# Side-chain changes in a minibinder against a uracil-DNA glycosylase-like protein

The starting design was a 63-residue, four-helix minibinder set against the loops and neighbouring helices of a bacterial uracil-DNA glycosylase-like domain-containing protein. All structures and binding outcomes here were computed rather than measured.

Target sequence: MNVFEEIKQAIMADPMNEAFTQRGVEPLFRASKDARIALVSQAPGRKTEETNLIWNDPSGDRLRKWMGLSRDVFYDTHSVAHVPMDFYYPGKAKSGDKPPRKGFAEKWHPLLMEEMPNIETIIVVGGYAQKHYLGSRREKNLTETVRQFQQYLPDYLPLVHPSPLNTGWMKKNPWFEAEVIPVLQALIQSNL

Starting design: MIYKTEEEALEAVKAFMSGEAKDYAGVLKFLQALFGAKDEDEVMNVADSEEEVLEEVRKYMRQ

The predicted pose of the binder on its target:
Amino acid sequence: MNVFEEIKQAIMADPMNEAFTQRGVEPLFRASKDARIALVSQAPGRKTEETNLIWNDPSGDRLRKWMGLSRDVFYDTHSVAHVPMDFYYPGKAKSGDKPPRKGFAEKWHPLLMEEMPNIETIIVVGGYAQKHYLGSRREKNLTETVRQFQQYLPDYLPLVHPSPLNTGWMKKNPWFEAEVIPVLQALIQSNL
Amino acid sequence: MIYKTEEEALEAVKAFMSGEAKDYAGVLKFLQALFGAKDEDEVMNVADSEEEVLEEVRKYMRQ
């Protein structure tokens, strides 16, 4: 029996996820014993839940460009695990999407990560992932944490979220494309 | 910054998302208020598409 399938079934059976399971929604993550990199993001979006494919939205389009990966390679590789802070779309808040649920990553990430002993680098996309993995090691805000990315290597690589909302942030912070993206692409290519 | 019409708000937010906003901080404050975000970092994570953002702007401006 595949251990990742066992973990998936445990997630689906857990009371915290009962409403999702009853709706026929499965948790969105990808894991492999061969993974060398874990990509940790916030949570699946509405479109991602609708298509049952992680990062299947405009943010995913940008992320793949940053990583230097075609869509086919991104989904076919076993070298990059996808482990969001919540494996389910949390639903709509009054405006926008609800944040990833508290306690989800704390419960489930250790189980998955234990089974992927070859992960050398965890890519932490956005503030929620960075808070979980970097904690007090973060700088005063997301921009400064990402600006200081070198101090977290090789264990972590922080990124701004690839949302279309952040195009202006990227223009105001040209060092991101000039310095961070090349490091991300080298990391990915060396581990494919 | 207060936008008087839905068209004005949509234009400002579209420019913000394309990186062409004239008043970046003002649009960011508007979006922070719209999404009920506690800080600017939360605004950066509230939606995964322009369509979702514009829909929320329309709802907000229509009360």

The binder's Phe16, Met17 and Val53 gathered around target Leu165. On binder helix 3, Asp41 and Met44 lay against target Leu142, while the Asn45 backbone hydrogen-bonded to target Gln42. Binder Leu34, Phe35 and Glu56 met the target loop running from Lys92 to Gly96. Each round changed the working design, meaning the best one so far.

## Round 1: S18D and E56I

The S18D/E56I variant, modelled with the target, seemed a weaker binder and was set aside. Binder Ser18 had made a backbone hydrogen bond to target Lys171, and binder Glu56 a salt bridge to target Lys92. Isoleucine cannot form that bridge, but the variant's placement was too uncertain to establish a cause.

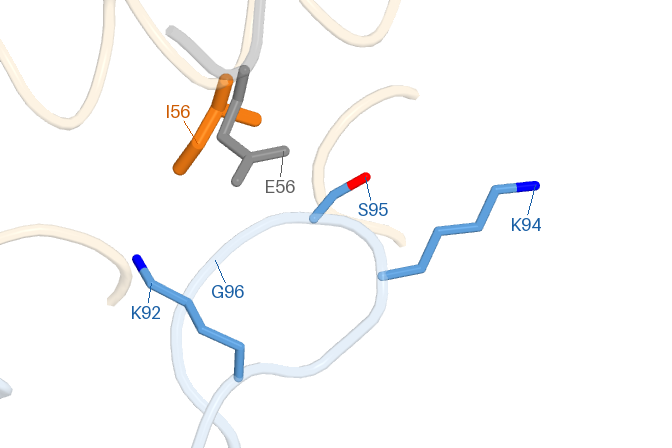
E56I beside target Lys92 and Ser95, with the old side chain gray, the new one orange and target residues blue. Throughout, dashed lines are the polar contacts of just the one model drawn; a bond that most other predictions lack is treated as absent in the text.

## Round 2: F35Q and D41Q

With F35Q and D41Q, binding was expected to be weaker than the working design's. Binder Phe35, on helix 2, had rested on target Ser95 and Gly96, and binder Asp41 had hydrogen-bonded to the backbone of target Leu142. Losing the ring or the charge may have mattered, though no reliable binding arrangement emerged.

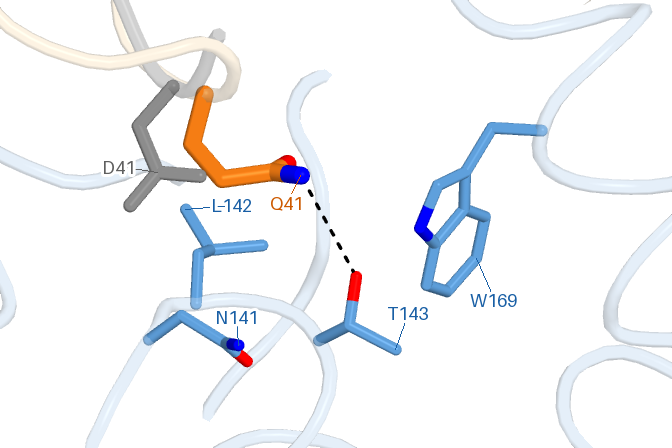
D41Q near target Asn141, Leu142 and Thr143.

## Round 3: D41L and S49F

After D41L and S49F, the binder was predicted to hold more loosely. Leucine's side chain cannot hydrogen-bond as binder Asp41 had, and phenylalanine added bulk to the binder loop where Ser49 had touched target Pro58. The modelled complex was again too uncertain to interpret.

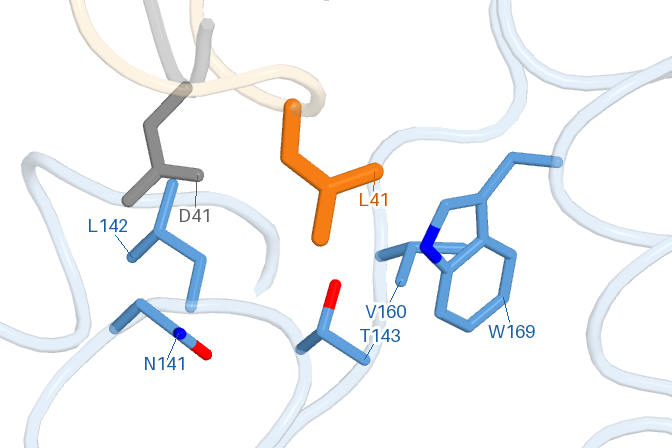
D41L near target Leu142, Val160 and Trp169.

## Round 4: N45D

What N45D did to predicted binding was improve it greatly, and it was carried forward. Binder residue 45 kept its backbone bond to target Gln42 and gained a hydrogen bond to the backbone of target Gly127, although binder Asp48 lost contacts with target Ser59. Target Gly127 begins a helix, where exposed backbone NH groups plausibly suit a short, negatively charged side chain.

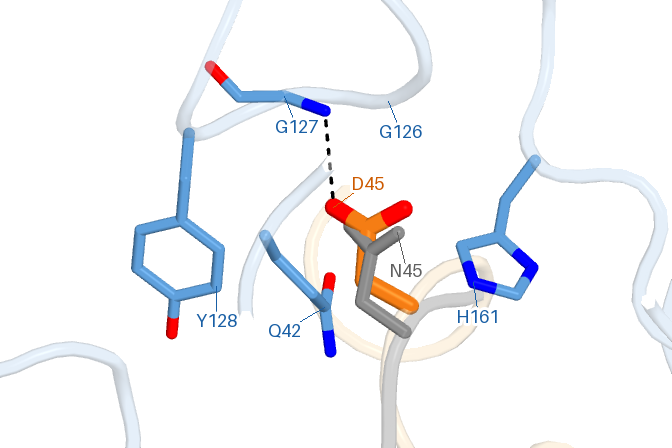
N45D among target Gln42, Gly127 and Tyr128.

## Round 5: V53A and E56V

Modelled in complex, the V53A/E56V variant appeared to bind more weakly. On binder helix 4, Ala53 still touched target Leu165, though alanine offers less nonpolar surface. Binder Val56 stayed against target Ser95 but lacked glutamate's salt bridge to target Lys92 and hydrogen bond to the target Gly96 backbone. Either change could have been responsible.

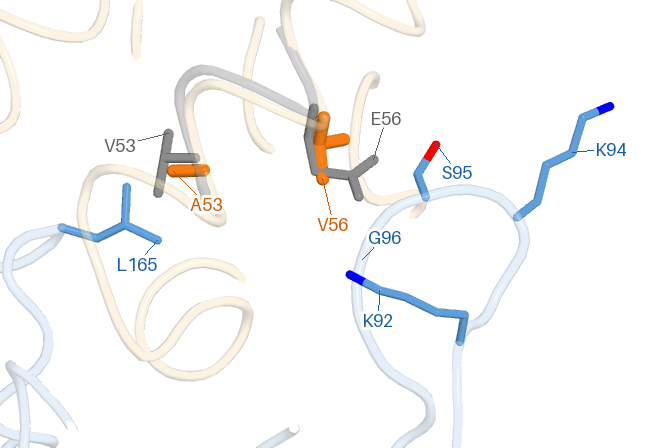
E56V and V53A with target Lys92, Ser95, Gly96 and Leu165.

## Round 6: M44L and S49K

For M44L with S49K, expected binding fell far below the working design's. Binder Met44 had reached target Leu142, Val160, Asn166 and Trp169; leucine packed only against Trp169, keeping the backbone bond to Asn166. Binder Lys49 lost serine's contact with target Pro58, and neighbouring Asp48 let go of target Asp57 and Ser59. This round could not separate reduced packing from a disturbed loop.

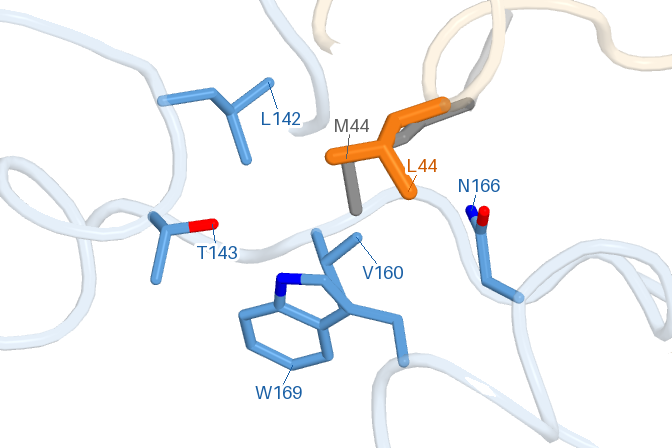
M44L among target Leu142, Val160, Asn166 and Trp169.

## Round 7: F16L and L34S

After F16L and L34S, the binder was predicted to bind tighter, and both changes joined the working design. Leu16, on binder helix 1, still touched target Leu165 and added a backbone-to-backbone hydrogen bond with target Gly168, perhaps because a smaller side chain allowed a closer approach. Binder Ser34 only grazed target Ser95, losing leucine's backbone bond to it. Neither change could be credited alone.

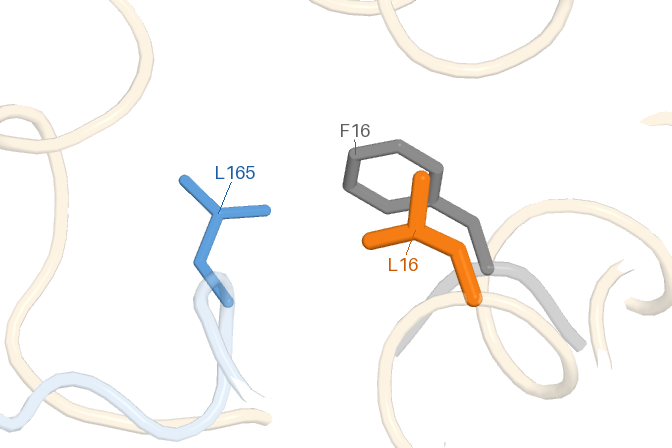
F16L beside target Leu165.

## Round 8: M44L and D45N

Together, M44L and D45N did essentially nothing to predicted binding and were not kept. Binder Leu44 again packed less widely than methionine. Binder Asn45 retained aspartate's bonds to target Gln42 and Gly127 and also touched target Tyr128, while binder Val46 and Ala47 met target Leu165 and His161, respectively.

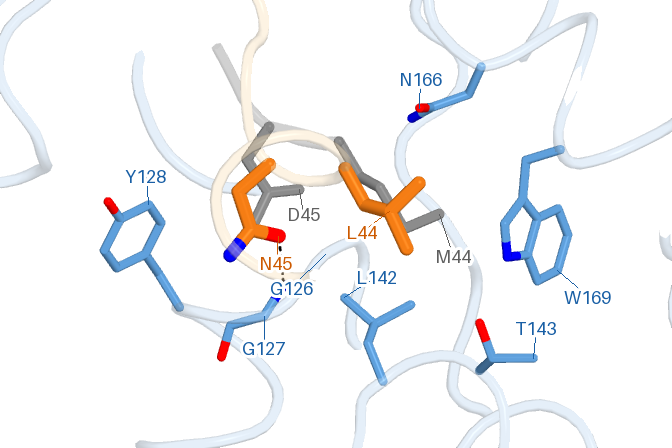
M44L and D45N with target Gly127, Tyr128, Asn166 and Trp169.

## Round 9: D45N

The D45N variant, modelled with the target, seemed a far weaker binder. The bonds to target Gln42 and Gly127 survived, so the contacts did not explain the drop. Aspartate's charge may have strengthened the interaction with the helix end, but any such benefit depended on context, since asparagine had been tolerated beside binder Leu44.

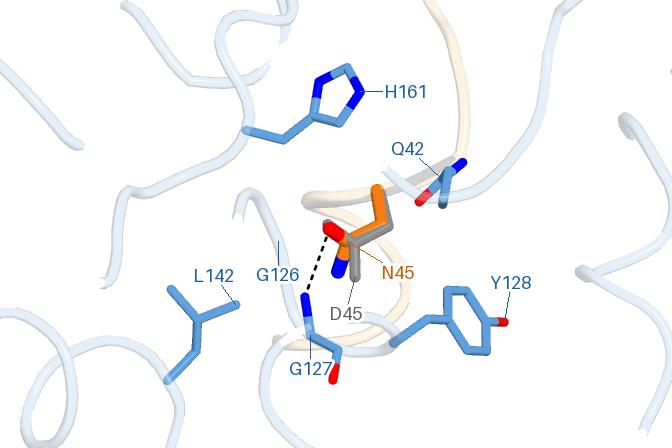
D45N near target Gln42, Gly127 and His161.

## Round 10: S34V and D45N

With S34V and D45N, binding was expected to be much weaker than the working design's. Binder Val34 regained a backbone bond to target Ser95, and binder Asn45 kept aspartate's partners. Given round 9, the missing charge was the likelier cause, and valine did not make up for it.

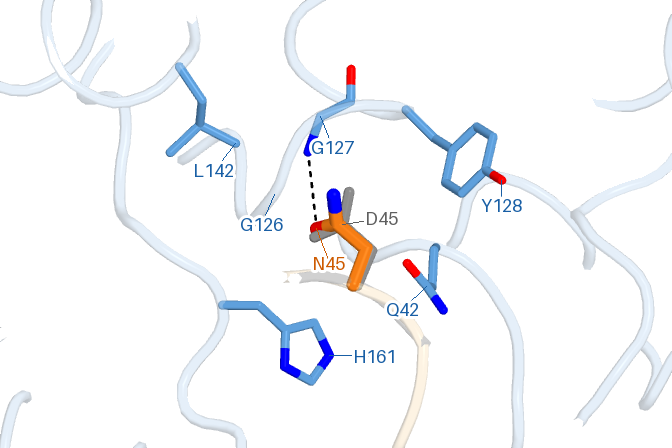
D45N with target Gly126, Gly127 and Tyr128.

## Round 11: Y24W and D45E

After Y24W and D45E, the binder was predicted to hold far more loosely. Trp24, on binder helix 2, covered target Gly168, Trp169 and Lys172 as tyrosine had. Binder Glu45 kept aspartate's hydrogen bonds and also pressed on target Gly126 and His161, while binder Met44 left target Leu142. The longer acid may have shifted helix 3, though tryptophan could also have contributed.

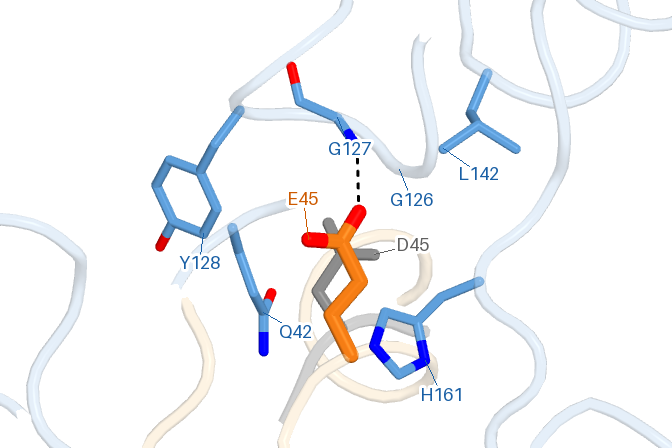
D45E among target Gly126, Gly127 and His161.

## Round 12: M44L

Alone, M44L did essentially nothing to computed binding, so methionine stayed. Leucine kept its packing on target Trp169 but gave up target Leu142 and Val160, while binder Asp41, Asp45 and Val46 gained contacts with target Asn141, Tyr128 and Leu165, respectively. Gains and losses apparently balanced, suggesting that round 6 had suffered from S49K or from the pairing.

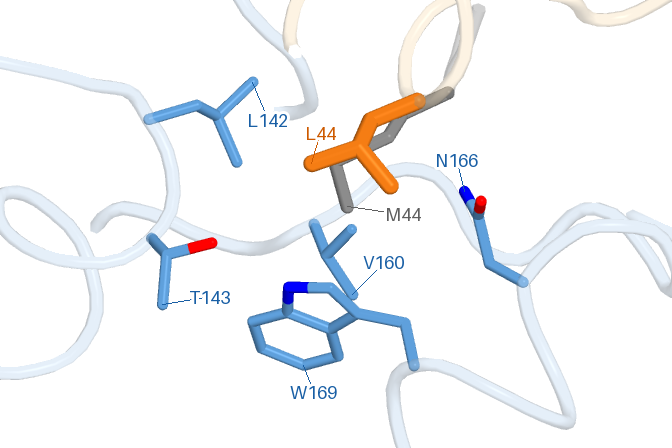
M44L beside target Leu142, Val160 and Trp169.

## Round 13: L28M and M44L

Modelled in complex, the L28M/M44L variant appeared to bind more strongly and became the working design. Binder Leu44 met target Asn166 and Trp169 as in round 12. Because M44L alone had been neutral, the gain pointed to L28M, at least in this pairing. Neither leucine nor methionine at this helix 2 position touched the target consistently, so the effect may have come through the binder's internal packing.

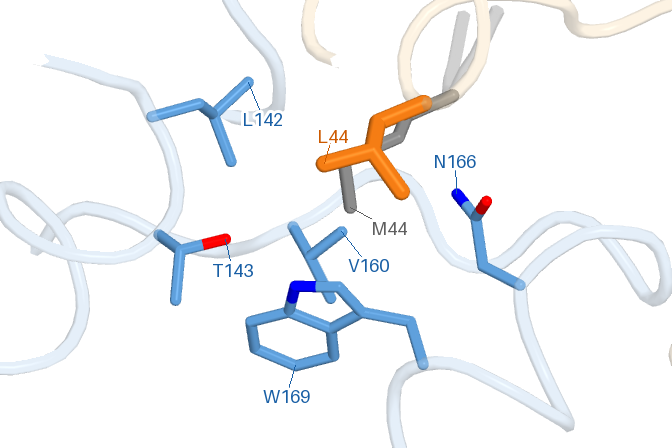
M44L near target Asn166 and Trp169.

## Round 14: L44N and D48G

For L44N with D48G, expected binding was far weaker than the working design's. Polar binder Asn44 lay against target Asn166 and lost leucine's contact with target Trp169. In the binder loop, Asp48 had formed a salt bridge with target Lys92 and a hydrogen bond to the target Asp97 backbone; glycine merely brushed target Ser163 and Pro164. Either loss could have been costly.

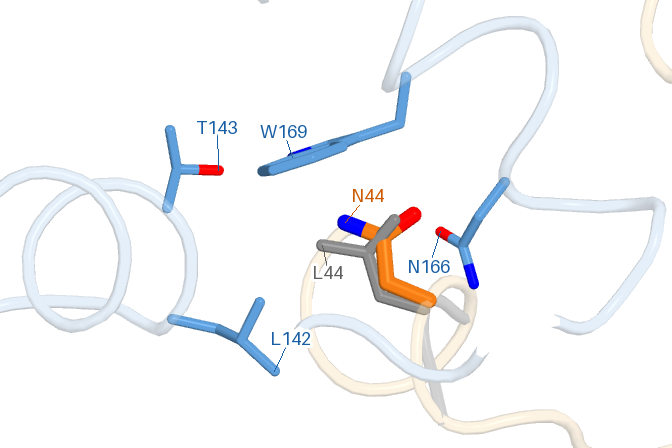
L44N with target Leu142, Asn166 and Trp169.

## Round 15: L16F and S18E

After L16F and S18E, the binder was predicted to bind more loosely. Binder Phe16 touched target Leu165 but lacked leucine's packing and backbone bond with target Gly168. Binder Glu18, like serine, scarcely reached target Thr167. This fitted a preference for leucine at binder position 16, without ruling out an effect of S18E.

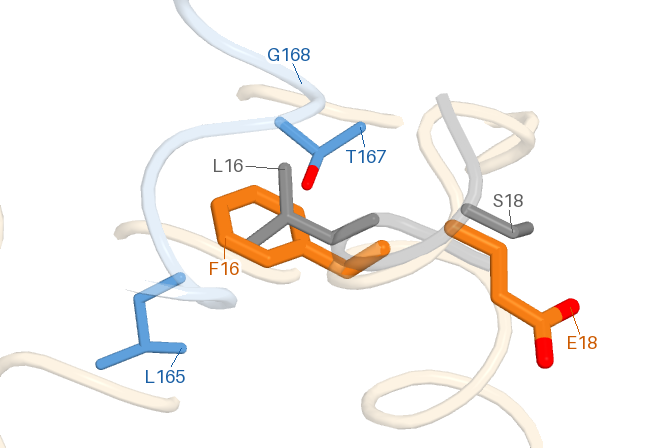
L16F and S18E near target Leu165, Thr167 and Gly168.

## The resulting design

The round 13 variant ranked highest, with predicted binding far stronger than the start's and a confidently modelled interface. It carried F16L, L28M, L34S, M44L and N45D.

Final sequence: MIYKTEEEALEAVKALMSGEAKDYAGVMKFLQASFGAKDEDEVLDVADSEEEVLEEVRKYMRQ

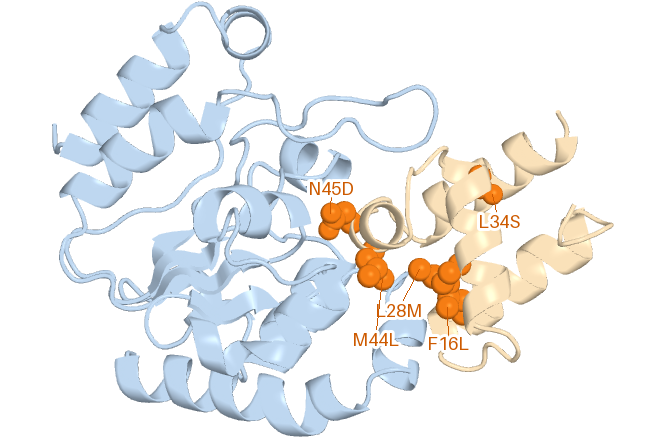
The whole final complex, with the target pale blue, the binder pale orange and side chains differing from the start as orange spheres.

## What this target wants from a binder

The predictions most clearly favored aspartate at binder position 45, facing the backbone of target Gly127. They accepted nonpolar methionine or leucine at binder position 44, against target Trp169, with leucine coming out ahead when joined by binder Met28.

Evidence elsewhere came from paired changes. It favored binder Leu16 near target Gly168, together with binder Ser34. It also supported keeping the binder's acidic Asp41, Asp48 and Glu56, which hydrogen-bonded to the target backbone, and its nonpolar Phe35 and Val53, which met target Gly96 and Leu165, respectively.

The predictions argued against binder Asn45 beside Met44. Less certainly, they disfavored a longer acid at binder position 45, a polar residue at 44, glycine at 48, acids at 18 and large side chains at 49.